# Nanobody variants against a bacterial winged helix-turn-helix transcriptional regulator

Target sequence: MPDVFQILADPTRRRIVDALRDGERSVSELVQVVDIGQPGVSRQLQILEDADFVVVRPEGRRRMYALRPDRFRELSEWVTGYRAIWESRLDRLAAELDRREKKRTRSKERRP

Starting nanobody, numbered sequentially along the chain: QLQLQESGPGLVKPSETLSLTCTVSGGSVNDYDYDWGWIRQPPGKGLEWIGDIFLREITSYNPSLENRVTISVDTSKNQFSLKLSSVTAADTAVYYCARADPADDRPGDSDVRGQGTLVTVSS

This is the structural model for those sequences.
């Protein structure tokens, strides 16, 4: 399978992925949303589909594309590894602030 | 230039399977930028969309025909095919193979069409 970073390095492919975040879209809808507006939206969708970033479903004449989450899980895991570099300091600060707020909230709050 | 040519028997007996092949020249049936499909025109009637195939295996069919229709691709021969089972006289029509733009949402619209082949269903 192609490298997640190589596939998402292309700005047009990222725009397509962004447009699919909230649900399925047809090819005609995607052509309207991305700037290229030219032949080639289908080629970018082919690249994304071959790399398992999207899935296609027929609906009458329309091709309906949706995201596949698995490749984004790979990206999320990679990013999470880097988040650990910072998280010990931020967690300690957040824990101190939460401890102080729980003291105030517990004296005022009757239930959770 | 891209050209499409229908081939197959012009006479089919009732209850049998109508089988047509479209040969693509000047282009590739494996071109992901396009859908490949079939339309027909019964005598004295308008065009009727039968179905499309894209990405080699993904099909969408007219709901009125979907129980009887199969469209498939043979990339080694650069061809795609139509099979329509259990035919009756109502299936007599001129059959066209076609290439279509996937951004065009209208069933049966095409940017390249074959010359058409008459298939008659008769005893």
């Amino acid at each position: 399978m192609p490298d997640v970073f190589q596939i998402l390095a292309d700005p047009t492919r990222r725009r397509i992925v962004d447009a699919l975040r909230d649900g399925e879209r047809s090819v005609s809808e995607l052509v309207q949303v991305v700037d290229i507006g030219q032949p080639g939206v289908s080629r970018q969708l082919q690249i994304l589909e071959d790399a398992d970033f999207v899935v296609v479903r027929p609906e009458g004449r329309r091709r309906m594309y949706a995201l596949r989450p698995d490749r984004f899980r790979e990206l999320s895991e990679w990013v999470t590894g880097y988040r650990a570099i910072w998280e010990s300091r931020l967690d300690r600060l957040a824990a101190e602030l939460d401890r102080r707020e729980k003291k105030r909230t517990r004296s005022k709050e009757r239930r959770p | 230039q891209l050209q499409l040519q229908e081939s197959g028997p012009g006479l089919v007996k009732p209850s049998e399977t109508l089988s047509l092949t479209c040969t693509v020249s000047g282009g590739s049936v494996n071109d992901y930028d396009y859908d490949w499909g079939w339309i027909r025109q019964p005598p004295g009637k308008g065009l009727e969309w039968i179905g499309d195939i894209f990405l080699r295996e993904i099909t969408s069919y007219n709901p009125s025909l979907e129980n009887r229709v199969t469209i498939s691709v043979d990339t080694s021969k650069n061809q795609f095919s139509l099979k329509l089972s259990s035919v009756t006289a109502a299936d007599t029509a001129v059959y066209y193979c076609a290439r279509a733009d996937p951004a065009d949402d209208r069933p049966g619209d095409s940017d390249v069409r074959g010359q058409g082949t008459l298939v008659t269903v008769s005893s």

All structures, and all gains, losses and neutral effects, were computed rather than measured.

## 1. p.Pro102Met

The predicted consequence of p.Pro102Met, in CDR3, was a loss in complex formation relative to the starting design. Methionine put a flexible chain in place of a rigid ring, but neither design could be placed reliably on the target, so contacts offered no explanation.

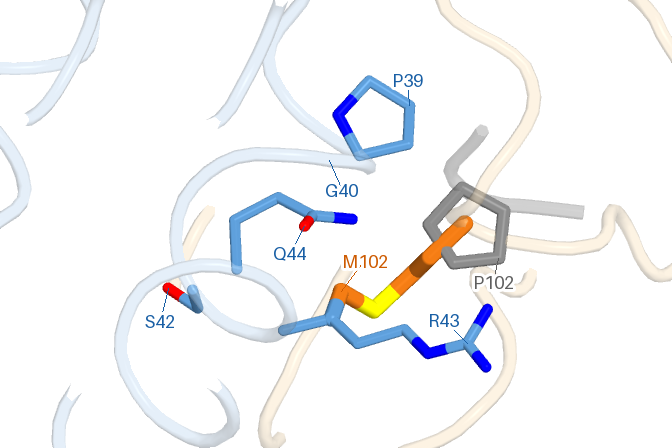
Close-up of p.Pro102Met with the old binder laid onto the new pose, showing the old side chain in gray, the new in orange, and target Pro39, Ser42, Arg43 and Gln44 in blue. Dashes in these pictures mark polar contacts in a single prediction; only those that persist from model to model count as bonds in the text.

## 2. p.Asp35Asn

With p.Asp35Asn, in CDR1, predicted binding weakened relative to the starting design. Asparagine kept the size of aspartate while removing its negative charge. That suggested a role for the charge, although neither design had a dependable pose in which to check it.

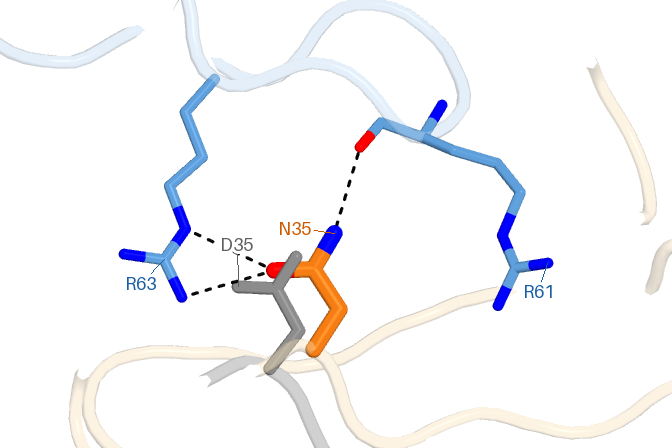
The p.Asp35Asn replacement beside target Arg61 and Arg63.

## 3. p.Ser60Ile

Upon p.Ser60Ile, in CDR2, the complex was predicted to form less readily. A small hydroxyl-bearing side chain became a branched hydrophobic one. The binding mode stayed uncertain, leaving open whether bulk or lost polarity mattered.

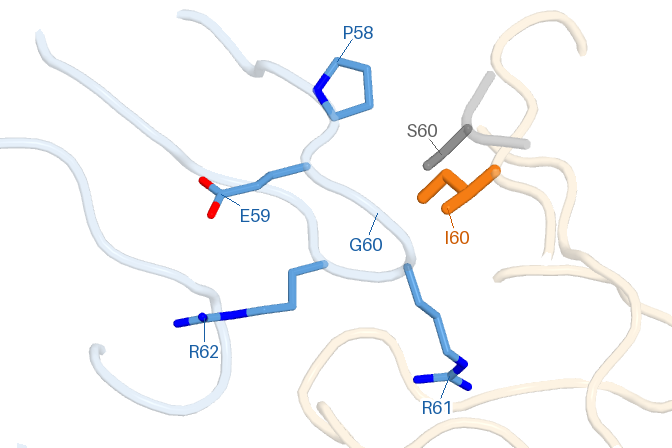
The p.Ser60Ile replacement with target residues Pro58 through Arg62.

## 4. p.Ser60Tyr

For p.Ser60Tyr, the computed effect on complex formation was a loss. Tyrosine retained a hydroxyl but, like isoleucine, was much larger than serine. Limited room would fit both results, though no trustworthy pose supported that inference.

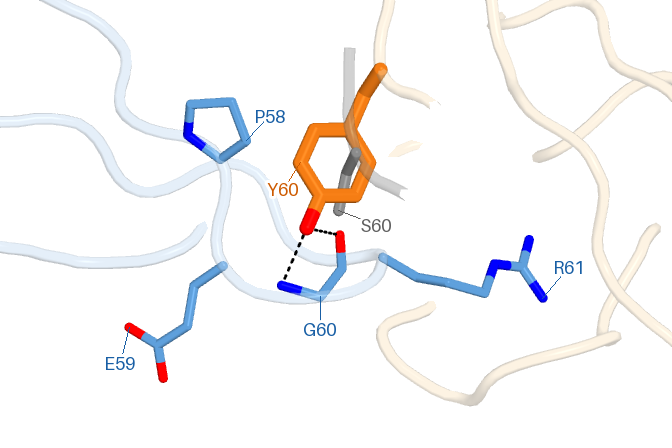
The p.Ser60Tyr replacement with target residues Pro58 through Arg61.

## 5. p.Asp35Gln

The p.Asp35Gln candidate had weaker predicted binding than the starting design, and its placement was also unresolved. Glutamine, like asparagine, offered a neutral amide in place of a carboxylate, so lost charge was a plausible common cause.

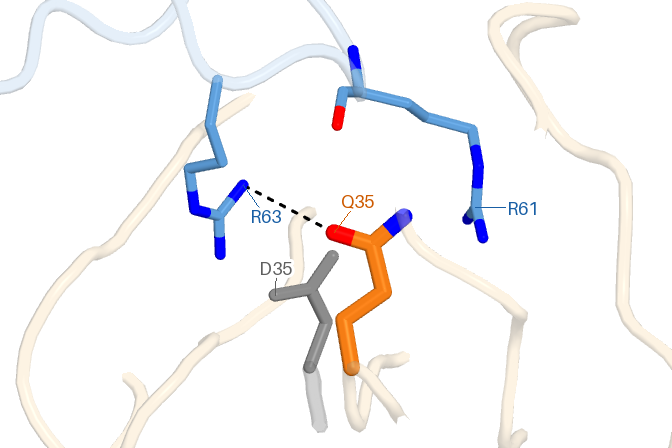
The p.Asp35Gln replacement beside target Arg61 and Arg63.

## 6. p.Tyr34Phe

Upon p.Tyr34Phe, in CDR1, the complex was predicted to form about as readily. The aromatic ring stayed and only the hydroxyl went, suggesting that the hydroxyl mattered little, although both poses were uncertain. The starting sequence remained the best design so far.

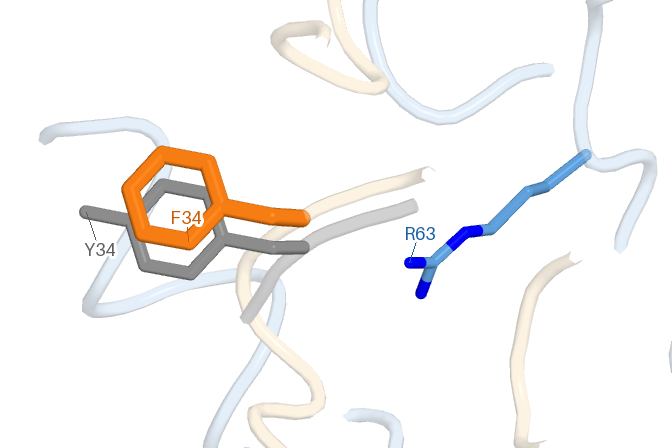
The p.Tyr34Phe replacement near target Arg63.

## 7. p.Asp109Ala

The predicted consequence of p.Asp109Ala, in CDR3, was a gain in complex formation. The nanobody now adopted a well-defined pose, in which its Ala109 made a backbone hydrogen bond to target Arg61.

That bond did not require an alanine side chain, so the benefit may have been indirect, with removal of a charge letting the acidic loop settle differently. The replacement was carried forward in the new best design so far.

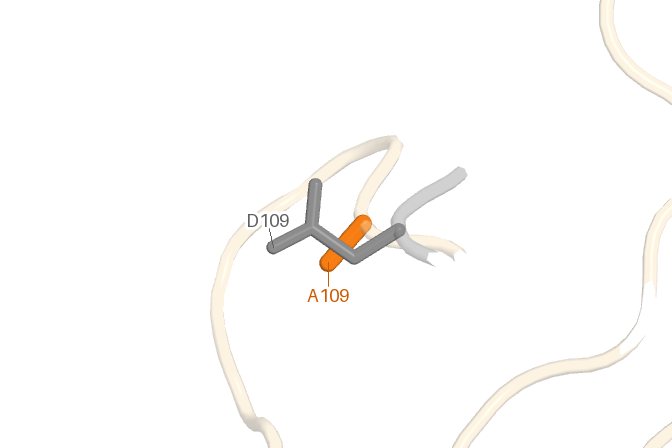
The p.Asp109Ala replacement, with no target residue close enough to be drawn.

## 8. p.Asp101Thr

With p.Asp101Thr, in CDR3, predicted binding weakened sharply relative to the best design so far. The binder's Asp101 had rested against target Gln38, whereas the threonine variant had no reliable pose. Threonine removed the charge and added a branch next to the backbone, either of which could have disturbed the fit against this polar residue.

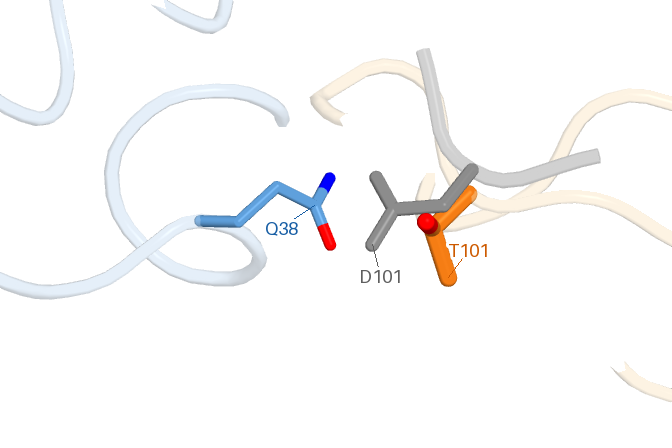
The p.Asp101Thr replacement beside target Gln38.

## 9. p.Pro102Asn

Upon p.Pro102Asn, the complex was predicted to form far less readily. The binder's Pro102 had nestled against target Val27, Gln38 and Arg63, and with asparagine the pose became uncertain. Since both polar asparagine and hydrophobic methionine fell short, proline's compact shape and restraint on the backbone probably mattered more than hydrophobicity alone.

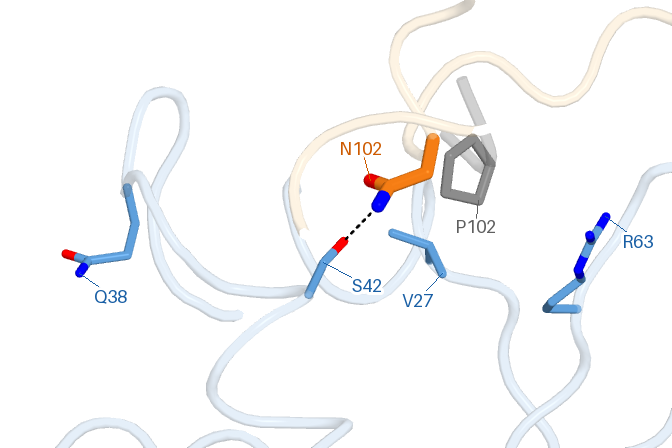
The p.Pro102Asn replacement among target Val27, Gln38, Ser42 and Arg63.

## 10. p.Ala103His

For p.Ala103His, in CDR3, the computed effect on complex formation was a large loss. The binder's Ala103 had packed against target Gln38, but the histidine variant could not be positioned with confidence. An imidazole ring may have been too large for a space that suited a methyl group.

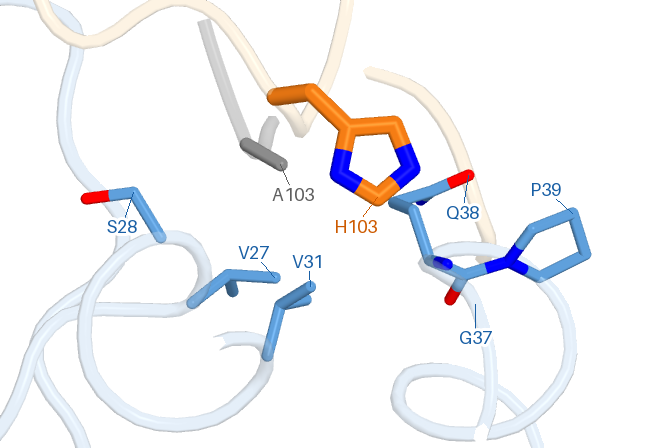
The p.Ala103His variant laid onto the earlier design's pose, with target Val27, Ser28, Val31 and Gln38.

## 11. p.Asp35Glu

The p.Asp35Glu candidate had much weaker predicted binding than the best design so far. The binder's Asp35 had formed a salt bridge with target Arg63, and glutamate left no dependable pose. Because glutamate kept the charge and added only a methylene group, the position of the carboxylate appeared to matter as well as its presence.

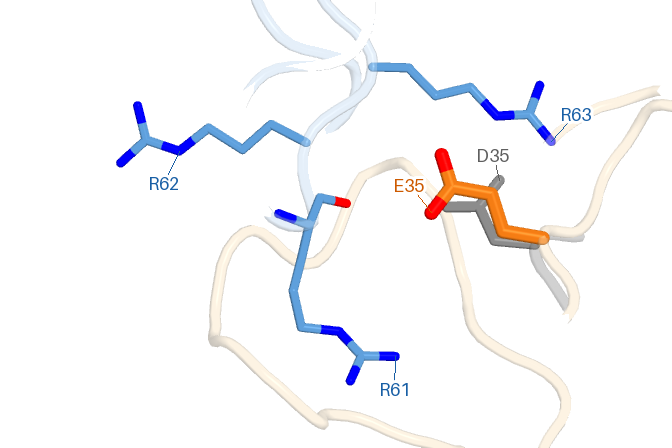
The p.Asp35Glu variant laid onto the earlier design's pose, with target Arg61, Arg62 and Arg63.

## 12. p.Tyr32Arg

Upon p.Tyr32Arg, in CDR1, the complex was predicted to form less readily. The binder's Tyr32 had lain against Ser42, Leu45 and Gln46 on a target helix, with a hydrogen bond to target Tyr65 and a backbone hydrogen bond to target Arg63. The arginine variant had no clear binding mode. A flexible, charged chain was probably a poor substitute for a flat ring covering this partly hydrophobic patch.

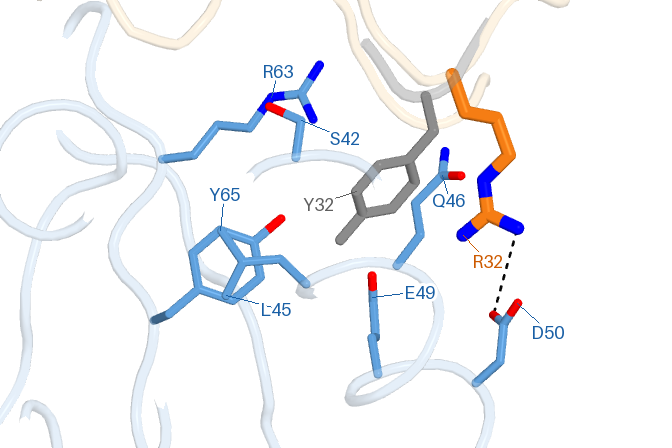
The p.Tyr32Arg replacement with target Ser42, Leu45, Gln46, Glu49, Arg63 and Tyr65.

## 13. p.Tyr34Asp

The predicted consequence of p.Tyr34Asp was a large loss in complex formation. The binder's Tyr34 had made a backbone hydrogen bond to target Arg63, and the aspartate variant lacked a reliable pose. A backbone contact alone did not explain a side-chain preference. Given that phenylalanine had been tolerated, the ring may have helped hold CDR1 in shape.

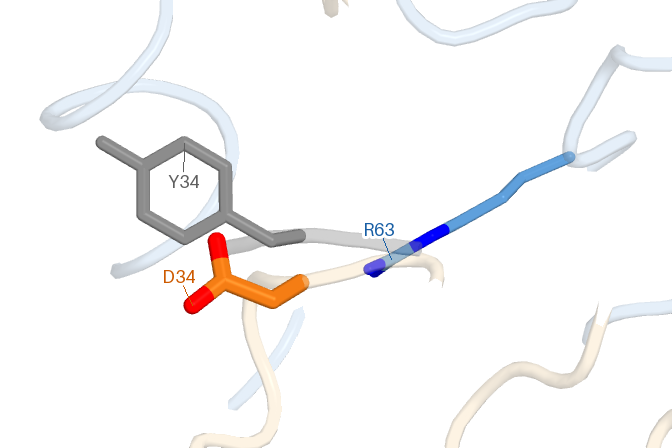
The p.Tyr34Asp variant laid onto the earlier design's pose, near target Arg63.

## 14. p.Asp35Ile

With p.Asp35Ile, predicted binding fell far below that of the best design so far. Isoleucine could not reproduce the salt bridge to target Arg63, and the nanobody's placement became uncertain. Together with the amide and glutamate results, this pointed to a need for a side chain both short and acidic.

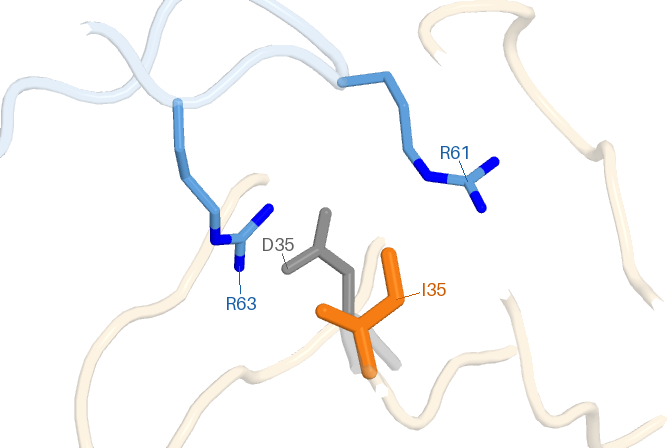
The p.Asp35Ile replacement beside target Arg61 and Arg63.

## 15. p.Gly108Asp

Upon p.Gly108Asp, in CDR3, the complex was predicted to form about as readily. Glycine and aspartate each only grazed target Arg61, so the added negative charge produced no salt bridge. The binder's neighbouring Pro107 gained a backbone hydrogen bond to that arginine without a clear overall benefit, and the replacement was not kept.

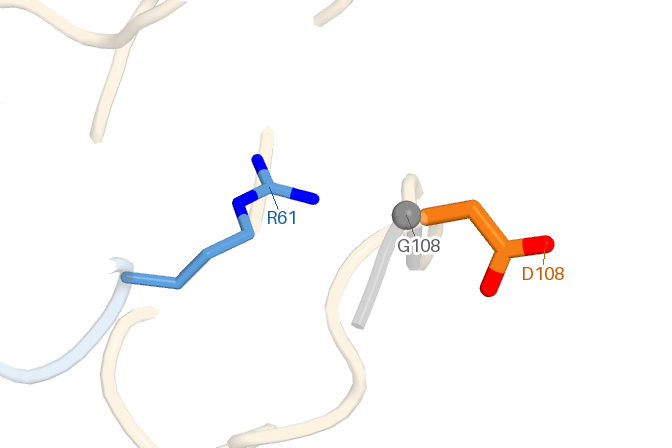
The p.Gly108Asp replacement near target Arg61.

## 16. p.Asp33Ala

For p.Asp33Ala, in CDR1, the computed effect on complex formation was a large gain. Alanine preserved the backbone hydrogen bond to target Gln38 and added packing against target Pro39. Elsewhere, the binder's Ser60 stopped packing against target Pro58.

A methyl group plausibly suited the nonpolar ring of target Pro39 better than a carboxylate, which is costly to strip of water. This candidate became the best design so far, carrying p.Asp33Ala alongside p.Asp109Ala.

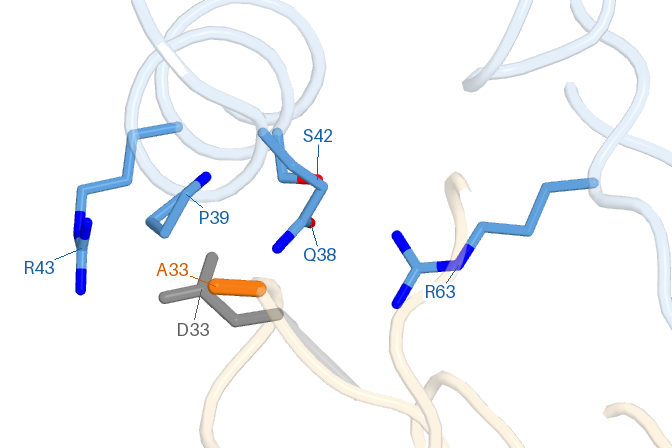
The p.Asp33Ala replacement with target Gln38, Pro39, Ser42, Arg43 and Arg63.

## 17. p.Leu55Asn

With p.Leu55Asn, in CDR2, predicted binding improved relative to the best design so far. Leucine had made only glancing contact with target Glu49 and Val56, and asparagine brushed Glu49 alone. These contacts did not explain the gain, though a polar amide may have suited the edge of the interface better than a poorly buried leucine. The replacement was carried forward with the two alanines.

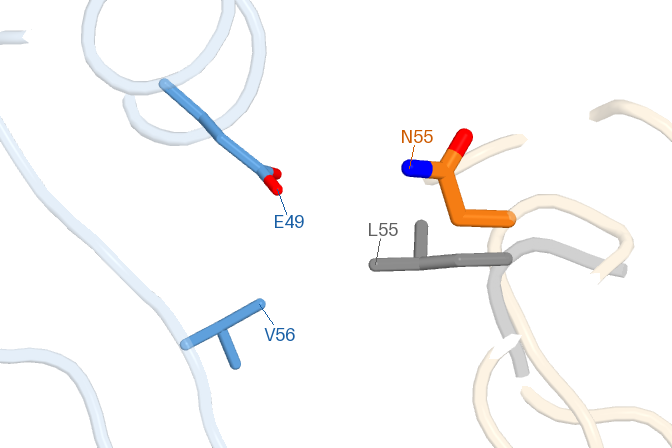
The p.Leu55Asn replacement near target Glu49 and Val56.

## 18. p.Asp35Glu

Upon p.Asp35Glu, this time in the design with three replacements, the complex was predicted to form far less readily. Glutamate kept the salt bridge to target Arg63, packed against that residue and added a salt bridge to target Arg61. However, the binder's Tyr32 and Tyr34 lost their backbone hydrogen bonds to target Arg63, and its Ala103 lost its packing against target Val27.

The longer side chain apparently made its own contacts at the expense of the surrounding fit. Aspartate was retained.

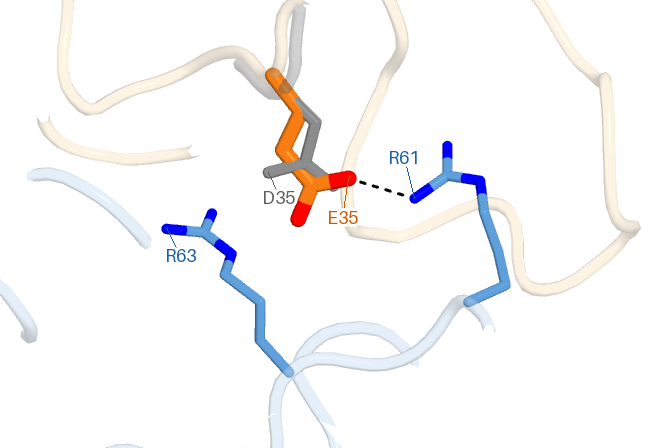
The p.Asp35Glu replacement beside target Arg61 and Arg63.

## 19. p.Asp105Glu

The p.Asp105Glu replacement, in CDR3, made no appreciable difference to predicted complex formation. Aspartate had hydrogen-bonded to target Ser28 and engaged target Arg62 through packing and a salt bridge. Glutamate hydrogen-bonded to target Ser26 instead and lay against target Ser28 and Arg62 without the salt bridge, while the binder's Ala103 no longer packed against target Val27. The new contacts seemed to offset those lost, and the replacement was not kept.

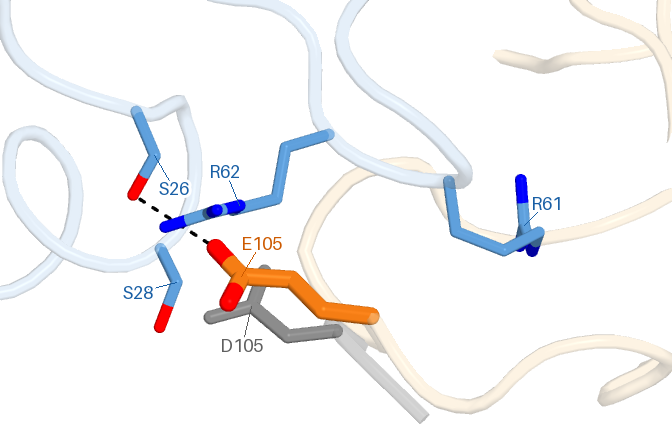
The p.Asp105Glu replacement with target Ser26, Ser28, Arg61 and Arg62.

## The best design overall

Candidate 17 was the best overall, combining p.Asp33Ala, p.Leu55Asn and p.Asp109Ala. It had a confidently modelled interface and far better predicted binding than the starting design.

Final sequence: QLQLQESGPGLVKPSETLSLTCTVSGGSVNDYAYDWGWIRQPPGKGLEWIGDIFNREITSYNPSLENRVTISVDTSKNQFSLKLSSVTAADTAVYYCARADPADDRPGASDVRGQGTLVTVSS

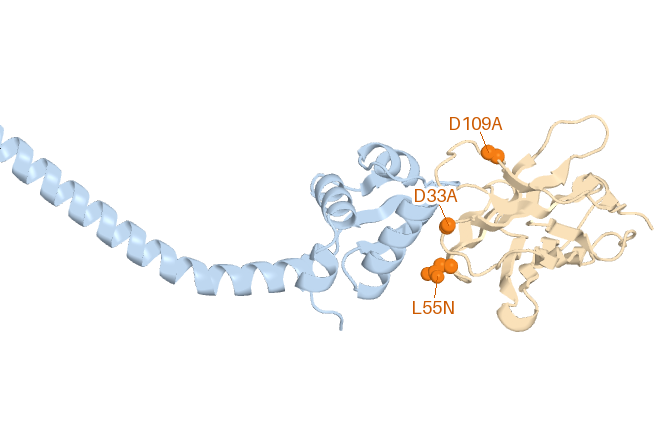
The whole final complex, with the target in pale blue, the binder in pale orange and the side chains that differ from the start as orange spheres.

## What this target wants from a binder

The predictions favored a close fit around target Arg63. In the final model, the binder's Asp35 formed a salt bridge with it, Tyr32 and Tyr34 made backbone hydrogen bonds to it, and Phe54 and Pro102 packed against it. In CDR1, the preferred side chains were a short acid at 35, an aromatic ring at 34 and a small nonpolar group at 33, facing target Pro39. Tyrosine was preferred at 32, where it covered the helix around target Leu45 and hydrogen-bonded to target Glu49 and Tyr65.

In CDR3, the predictions favored aspartate at 101, proline at 102 and alanine at 103, all against target Gln38, and alanine over aspartate at 109. Position 105 accepted either acid, and 108 accepted glycine or aspartate. In CDR2, they favored polar asparagine at 55 and small serine at 60, which in the final model touched target Pro58 and hydrogen-bonded to the backbone of target Gly60. The binder's Trp49, Phe54 and Ile58 also packed along the target's Val56 to Arg63 stretch, and its Asp52 formed a salt bridge with target Arg61, but none of these was varied.

The predictions argued against adding bulk at binder positions 60 or 103, giving up the rings at 32, 34 or 102, and changing the length or charge of Asp35. Although the site was rich in arginine, they did not favor negative charge for its own sake, nor an extra salt bridge that came at the cost of neighbouring backbone hydrogen bonds.